The target is an outer membrane protein beta-barrel domain-containing protein from Sphingobacterium.

Target sequence: MTATNKIIVGMVFLLISLQSHAQRALEKRNGTFNLNYQFNFTDDSETKNNASSGQSIVVNRSFTIDRLLSLAPAVNYTFLQDYKRAHNFSLGADALLYPLHLISILKEEDYDPVKDKYFMSLGYYKTLNNGGINSIFNMNFYVFTFAIGNQLKISPTIGASFYKQKERDIEDLNFYNIGLNFRF

Starting minibinder sequence: SDDDDEAEERLKRAAAPLVAALTRALKDPGLSPKDRKSAEYYRRIARGLEKGDELPPEYGLAMVFKSEKWKKSDNPLLRDAGVAMANVVEAAL

The two are predicted to dock like this:
């Protein structure tokens, strides 16, 4: 089997196994609730001309697939300051990713639970109401995690948010974000 | 007795030769420290597969790349381990 064919086999194996693990995780029906508050801000002139800032609340329930991935159906409410039809209620999902564990696997190192304190998420949401935003793509980094007892974890977040507007022929809105994540 | 049971047994059968090949490689006094660490790491994974653990996709991808590197090794014991590792990945598909 050629090197190219073996890379293709590896990618197919990854895709099939990921799909199977996602189905099994959903069947277990146990998940972690997340409440995320984000402040969205920008120095991009096109974004500022439409919306000066924003605030988002994202609620999801994350289901662990493996050490590298969790999937979380999500609800996103976003208010955009100085924006026409500023209130946007959206439905979607977050993928939580654990790149430090990936690095550990590539370095052939044993599992270290401290690395669970640092992770990231990619989120996509489609607006359901008559707000001005069509869809939202979020990217967030969870800088570290404070545990308060066995039932509450808190993480500061930093990231970026990209908003596709419903109106035709206008630019996307681009924000940096900072925030807090609460896990129950 | 369904497809999941048969797939589990196929993976267990492929994992045993990998454990054996890695054990033989680890007895080679000429094995580099880097290859020794790698062989110990993958032997722990392969032993889990012998006990019925699933092969997580991230480890499967790592095994594809490692098997290709070891199949080209000057060390025949690592070449044998590379072949056995590829067979484990194929059994998991």
């Amino acid at each position: 089997m050629t090197a190219t064919n073996k890379i293709i086999v590896g990618m197919v194996f990854l895709l099939i196994s990921l799909q199977s693990h996602a189905q099994r995780a959903l069947e277990k029906r146990n998940g972690t609730f997340n409440l995320n508050y984000q402040f969205n801000f920008t120095d991009d002139s096109e974004t500022k001309n439409n919306a000066s800032s924003g605030q988002s609340i994202v609620v999801n329930r994350s289901f662990t697939i493996d050490r590298l991935l969790s999937l979380a159906p999500a609800v996103n409410y976003t208010f955009l300051q100085d924006y026409k039809r500023a209130h946007n209620f959206s439905l979607g999902a977050d993928a939580l990713l654990y790149p430090l564990h990936l690095i550990s696997i590539l370095k052939e190192e044993d599992y270290d639970p401290v690395k669970d304190k640092y992770f990231m998420s990619l989120g996509y949401y489609k607006t359901l109401n008559n707000g001005g935003i069509n869809s939202i793509f979020n990217m967030n980094f969870y800088v570290f995690t404070f545990a308060i007892g066995n039932q509450l974890k808190i993480s500061p977040t930093i990231g970026a948010s990209f908003y596709k507007q419903k109106e035709r022929d206008i630019e996307d809105l681009n924000f940096y974000n900072i925030g807090l994540n609460f896990r129950f | 007795s369904d497809d999941d049971d048969e797939a589990e047994e196929r993976l267990k059968r492929a994992a045993a030769p990998l454990v054996a090949a890695l054990t033989r490689a680890l007895k080679d006094p000429g094995l580099s420290p880097k290859d020794r660490k790698s062989a110990e790491y993958y032997r722990r994974i392969a032993r889990g597969l012998e006990k019925g653990d699933e092969l997580p996709p991230e480890y499967g991808l790592a095994m594809v790349f490692k098997s290709e590197k070891w199949k080209k090794s000057d060390n025949p014991l690592l070449r044998d381990a590379g072949v056995a590792m590829a067979n484990v990945v194929e059994a998991a598909l």

Every structure and binding outcome described here comes from computation, not experiment.

## Candidate 1

What follows from E68Q, which removes a negative charge from binder helix 3?

Result: Predicted binding is essentially unchanged. The binder cannot be placed reliably on the target with either residue, so there are no contacts to compare. The starting design remains the incumbent, the design on which the next candidate is built.

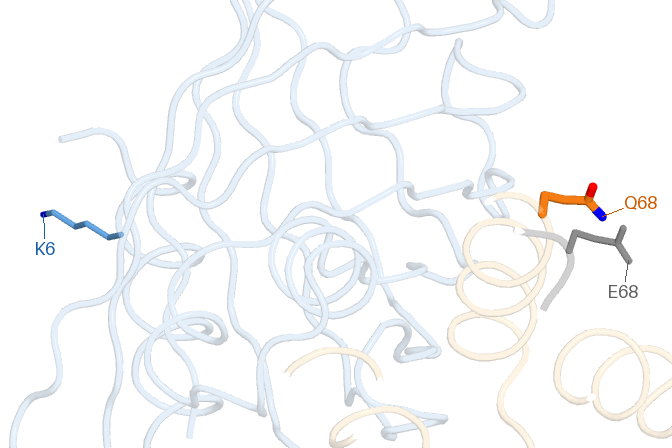
E68Q is shown with target K6, with the old side chain in gray, the new one in orange and the target in blue. Each close-up shows one of several predicted models, with close polar atoms joined by dashes; the description keeps to bonds found in a majority of the models.

## Candidate 2

How does the binder fare with E58G, also in helix 3?

Result: Predicted binding is stronger, and this becomes the incumbent. The binder now takes a defined position, with G58 grazing target L14, L68, L102 and I105. These residues are all hydrophobic, so the likely benefit is that a carboxylate no longer has to give up water to sit among them.

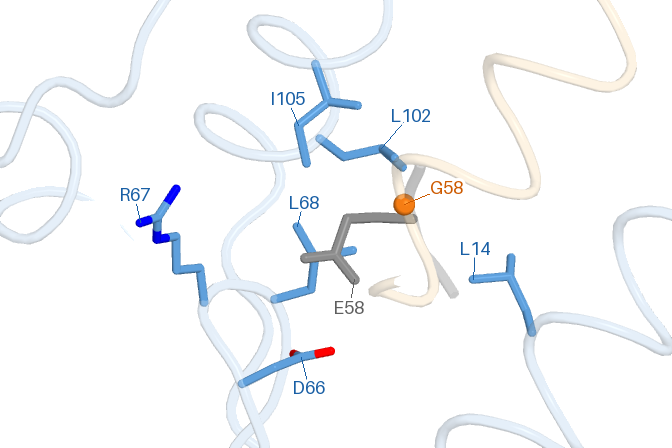
E58G is shown with target L14, D66, R67, L68, L102 and I105.

## Candidate 3

What happens when G58D in helix 3 is paired with A92L in helix 4?

Result: The pair is expected to hurt and is not kept. In the incumbent, G58 borders the hydrophobic patch and A92 rests against target F13; the candidate has no dependable binding geometry. Restoring an acid at position 58 plausibly revives the earlier mismatch, although the larger L92 could also crowd F13.

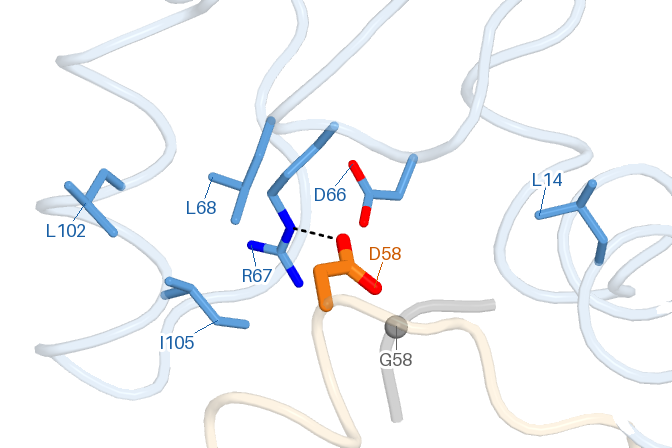
G58D is shown with target L14, D66, R67, L68, L102 and I105.

## Candidate 4

What is the combined effect of Y41V in helix 2, L55K in the following loop and P57A in helix 3?

Result: Predicted affinity is much lower, and the incumbent stays. Before the change, Y41 lies against target E108 and E109, L55 against F13, and P57 against S17, L18, H21 and D66. Afterward, the binder's placement is uncertain. Shrinking two packing side chains and charging a third probably removes too much complementary surface, but their separate effects are unknown.

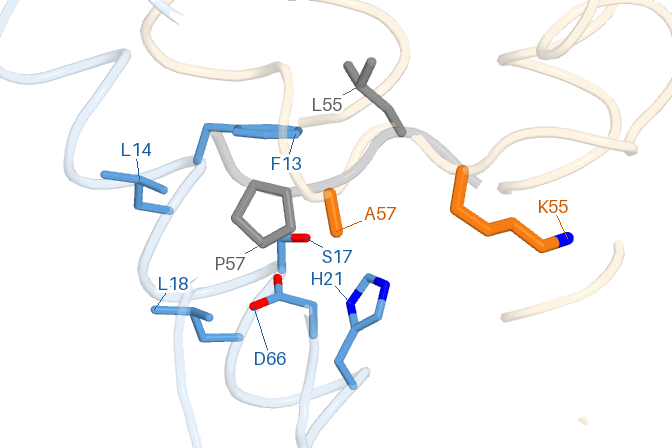
P57A and L55K are overlaid on the incumbent's pose, with target F13, L14, S17, L18, H21 and D66.

## Candidate 5

G58F puts an aromatic ring in helix 3 where there is no side chain. How does the prediction respond?

Result: The substitution is predicted to be advantageous and is carried forward. Where glycine only skims the surface, F58 packs against target D66 and L68, suggesting that this site has room for a large nonpolar group.

Elsewhere, binder K37 gains a hydrogen bond to the target K107 backbone and a salt bridge with E109, and binder Y59 gains a hydrogen bond to H101. Binder Y42 loses its hydrogen bond to target E108, and L55 its packing against F13.

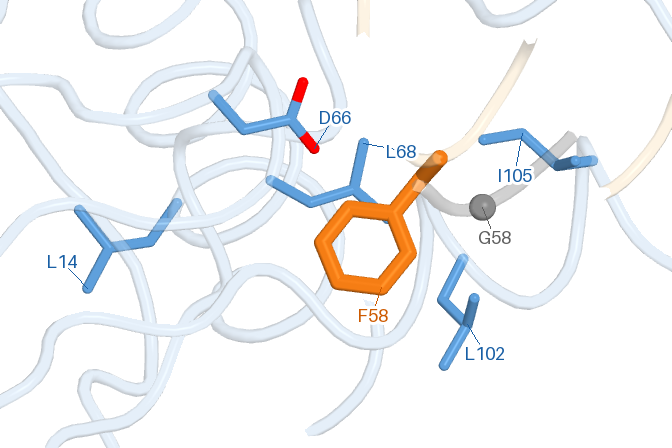
G58F is shown with target L14, D66, L68, L102 and I105.

## Candidate 6

What does P56Y do in the loop just before helix 3?

Result: Predicted binding is improved, giving a new incumbent. Proline only brushes target D66, whereas tyrosine spreads across H21, I65, D66 and R67. The binder's F58 backbone also gains a hydrogen bond to D66, and its E54 forms a salt bridge with target K28. The broad ring may seat the loop more closely, even though binder D4 now approaches the like charge of target E27.

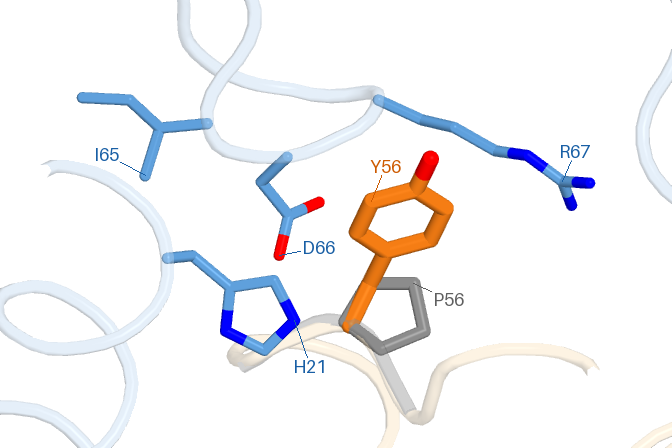
P56Y is shown with target H21, I65, D66 and R67, with the earlier binder overlaid on the new pose.

## Candidate 7

How do E8D in helix 1 and Q68 and G72 in helix 3, introduced by E68Q and K72G, perform together?

Result: Predicted affinity is higher, and all three enter the incumbent. D8 forms a salt bridge with target R24, where E8 had no lasting contact. E68 lay against target M1 and K6; Q68 keeps the K6 packing and hydrogen-bonds to its backbone, as an amide readily can. K72G gives up a hydrogen bond to the target M1 backbone.

Binder D4 also pairs with target R24, L61 gains packing against target L14, and F65 shifts from target K6 to G10. No single substitution can be credited.

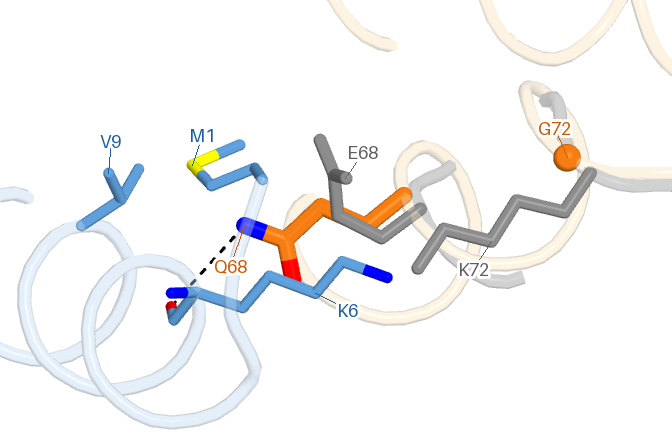
E68Q and K72G are shown with target M1, K6 and V9.

## Candidate 8

What comes of enlarging an aromatic side chain in helix 2 with Y41W?

Result: It is predicted to be tolerated, with no clear gain, so the incumbent keeps tyrosine. W41 retains the packing against target E108 and E109, reaches I105 and D110, and hydrogen-bonds to the E109 backbone. Either ring seems to fit; the contacts do not explain why the wider reach brings no benefit.

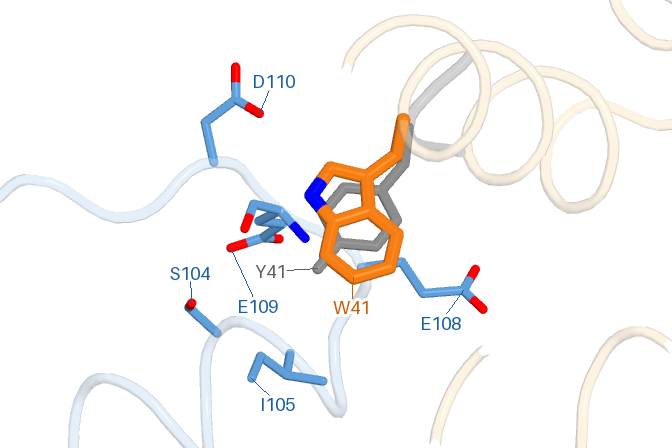
Y41W is shown with target S104, I105, E108, E109 and D110.

## Candidate 9

How does Y42K in helix 2 fare alongside L61Y in helix 3?

Result: Predicted binding is far weaker, and neither is kept. K42 makes a salt bridge with target E108, which Y42 scarcely reaches, and Y61 adds target M11 to leucine's contacts with G10 and L14. However, binder K66 loses its own bridge to E108, and F65 loses its packing against G10. The new lysine may compete with K66, and the tyrosine may prop helix 3 away from the target.

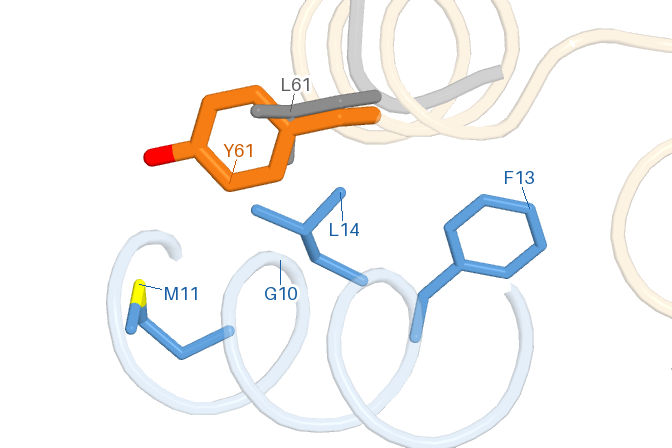
L61Y is shown with target G10, M11, F13 and L14.

## Candidate 10

What does Y42H do on its own in helix 2?

Result: Predicted affinity is about the same, and the incumbent stands. Histidine replaces a marginal contact with a hydrogen bond to target E108, while binder L61 picks up packing against target M11. A hydrogen bond to a well-hydrated carboxylate may be worth little more than the water it displaces.

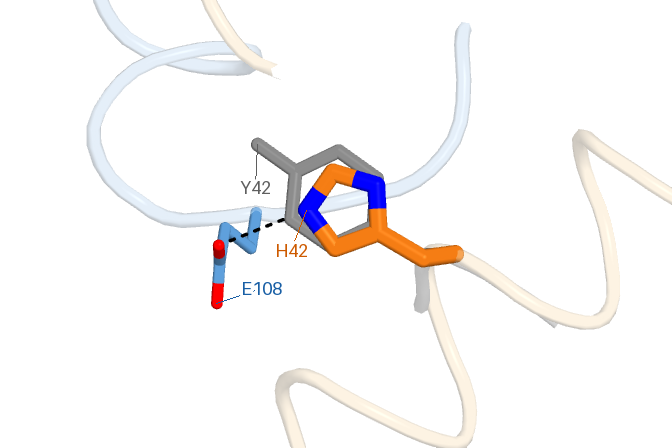
Y42H is shown with target E108.

## Candidate 11

What happens with D8Q in helix 1 plus L61M and F65Q in helix 3?

Result: The set is predicted to be severely damaging and is discarded. In the incumbent, D8 pairs with target R24, L61 covers G10 and L14, and F65 covers G10. The candidate finds no reliable docking arrangement. D8Q removes the charge needed for the salt bridge, and the flexible replacements in helix 3 may fit poorly over the flat patch left by the target's glycine. Any of the three could contribute.

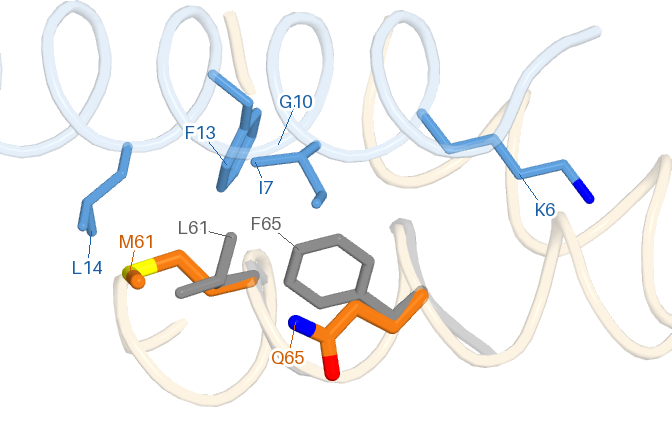
L61M and F65Q are overlaid on the incumbent's pose, with target K6, I7, G10, F13 and L14.

## Candidate 12

What is the effect of A7M, Y41H and Q68K, in helices 1, 2 and 3 respectively?

Result: Predicted binding is sharply reduced, so the incumbent is retained. M7 loses alanine's faint contact with target R24. H41 still lies against target E108 and E109 and adds a hydrogen bond to the E108 backbone. K68 loses glutamine's packing and hydrogen bond at target K6, perhaps through repulsion between the lysines.

Hydrogen bonds also disappear between binder K37 and target K107, the L55 backbone and target H21, and the F58 backbone and target D66. This suggests a broad shift that cannot be traced to one substitution.

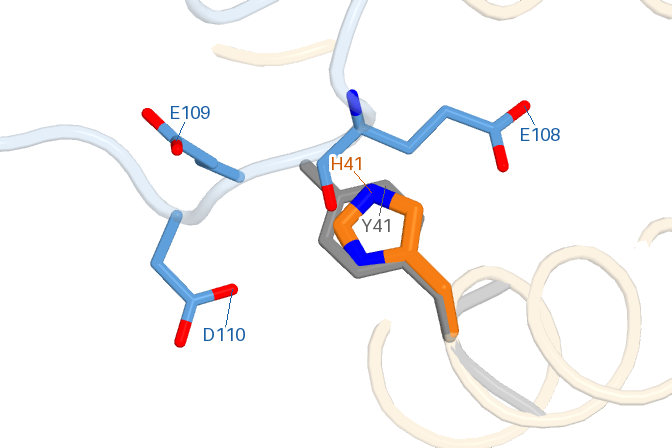
Y41H is shown with target E108, E109 and D110, with the earlier binder overlaid on the new pose.

## Candidate 13

How does the binder respond to R24K in its helix 1 and I45Q in its helix 2?

Result: The pair is expected to help, and the candidate becomes the incumbent. Neither position contacts the target persistently before or after, so the contacts do not explain the gain.

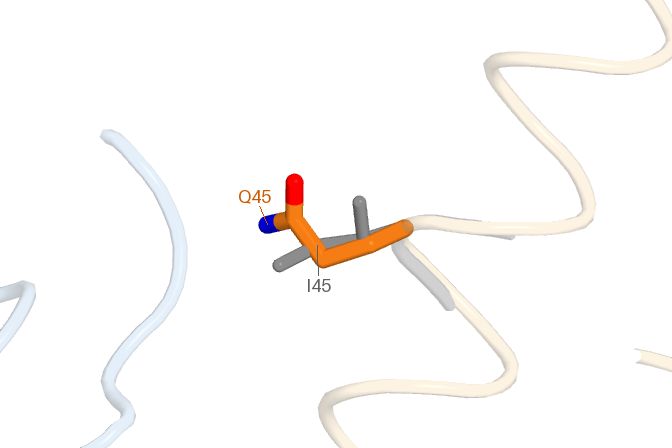
I45Q is shown with no target residue near enough to draw.

## Candidate 14

What follows from S38N in helix 2 together with the loop substitutions E54M and Y56Q?

Result: Predicted affinity is lower, and none is carried forward. N38 preserves serine's hydrogen bond to target E108. M54 trades salt bridges with target R24 and K28 for packing against H21 and R24. Q56 lies against target R67 and hydrogen-bonds to its backbone, but lacks tyrosine's contacts with H21, I65 and D66.

Binder K37 swaps its hydrogen bond to target K107 for a bridge to E109, and Y42 engages E108, while R44 and Y59 lose packing against target D110 and R67, respectively. The loop's loss of charge pairing and aromatic surface plausibly outweighs the gains.

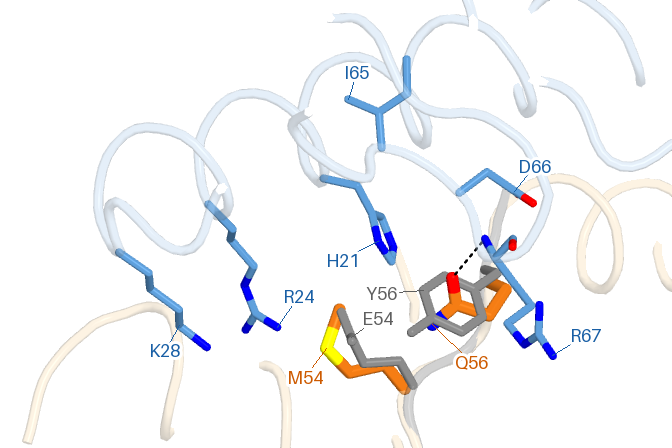
Y56Q and E54M are shown with target H21, R24, K28, I65, D66 and R67.

## Candidate 15

How does Y56W in the loop combine with Y59M in helix 3?

Result: Predicted binding is roughly unchanged, leaving the incumbent in place. W56 keeps tyrosine's partners and adds target T64, while binder E54 gains packing and a hydrogen bond with target H21. Y59 rested against target R67 and I105, but M59 only grazes I105. Gains around the loop may offset the loss at position 59.

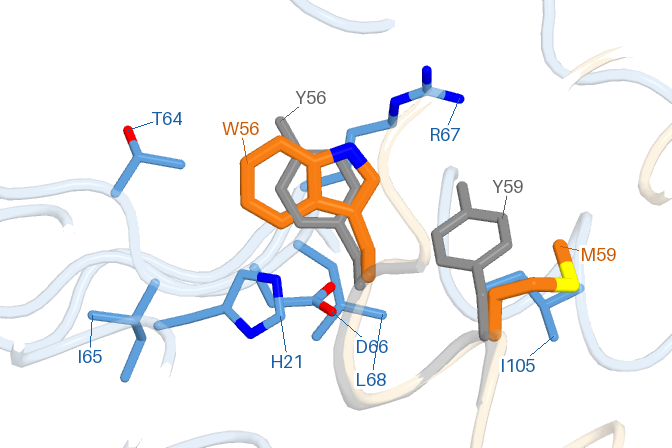
Y56W and Y59M are shown with target H21, T64, I65, D66, R67, L68 and I105.

## Candidate 16

What happens when Y42L in helix 2 accompanies Y59A in helix 3?

Result: Predicted binding is much weaker, and the pair is dropped. The model no longer settles on a trustworthy complex. Y42 had little contact with target E108, whereas Y59 packed against R67 and I105. Truncating Y59 is therefore the likelier cause, since alanine offers much less bulk than tyrosine or methionine, though Y42L may share the blame.

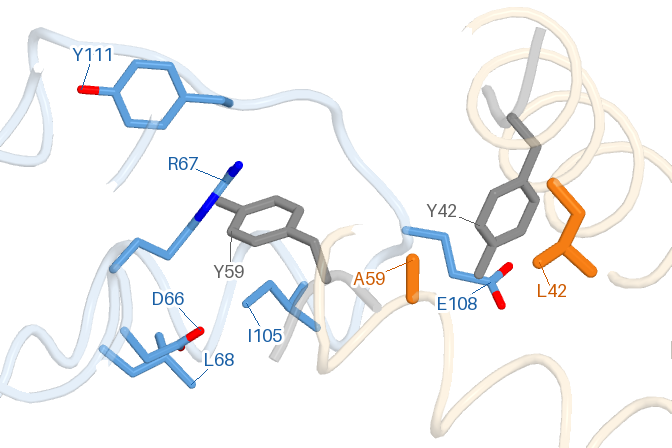
Y59A and Y42L are shown with target D66, R67, L68, I105, E108 and Y111.

## Candidate 17

What does S38D do on its own in helix 2?

Result: It is predicted to be highly damaging, and the incumbent keeps serine. A hydrogen bond to target E108 gives way to a close approach between negative charges. Repulsion is the likely cause, consistent with neutral asparagine retaining that bond. Binder K34 gains a salt bridge with E108, and K37 and Y42 gain hydrogen bonds to it, but these do not compensate.

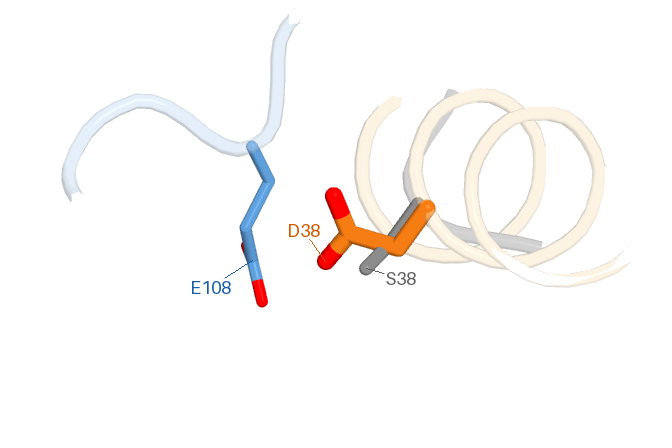
S38D is shown with target E108.

## What the predictions favor

Candidate 13 is the best design overall, with a confidently modelled interface and far stronger predicted binding than the start. It carries E8D, R24K, I45Q, P56Y, E58F, E68Q and K72G.

Final sequence: SDDDDEADERLKRAAAPLVAALTKALKDPGLSPKDRKSAEYYRRQARGLEKGDELYPFYGLAMVFKSQKWKGSDNPLLRDAGVAMANVVEAAL

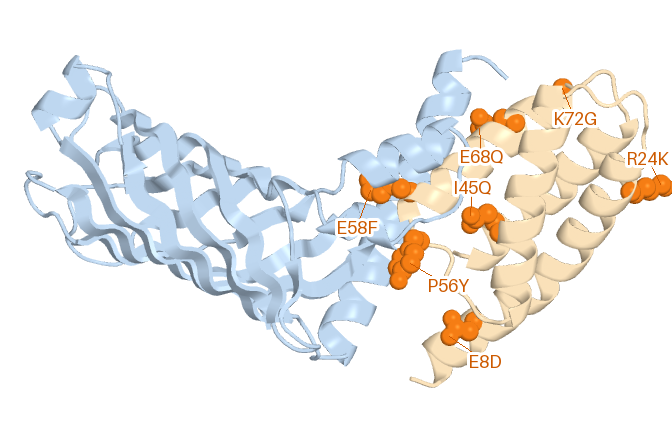
The final complex is shown with the target in pale blue, the binder in pale orange and side chains that differ from the start as orange spheres.

The predictions most clearly favor aromatic residues at binder positions 56 and 58, each supported by a single substitution. Tyrosine, or possibly tryptophan, at 56 covers target H21 and I65 to R67, while phenylalanine at 58 meets L14, D66 and L68. Position 41 accepts tyrosine or tryptophan against target E108 and E109.

Combined substitutions suggest keeping binder P57, a bulky residue at 59, and L61 and F65 over target G10, with a neutral amide at 68 for the K6 backbone. In the model, nonpolar binder V64, V89 and L93 cover target F13.

Around this core, the predictions favor complementary polar groups. Acidic binder D4, D8 and E54 face target R24, with E54 also reaching K28. Basic binder R44 and K66 pair with target D110 and E108, and a neutral hydrogen-bond donor at 38 suits E108.

They disfavor acids at binder positions 38 and 58 and, less certainly, truncation at 57 or 59, tyrosine at 61, glutamine at 56 or 65, and lysine at 68. Added contacts alone do not ensure higher predicted affinity, especially when established ones are lost in exchange.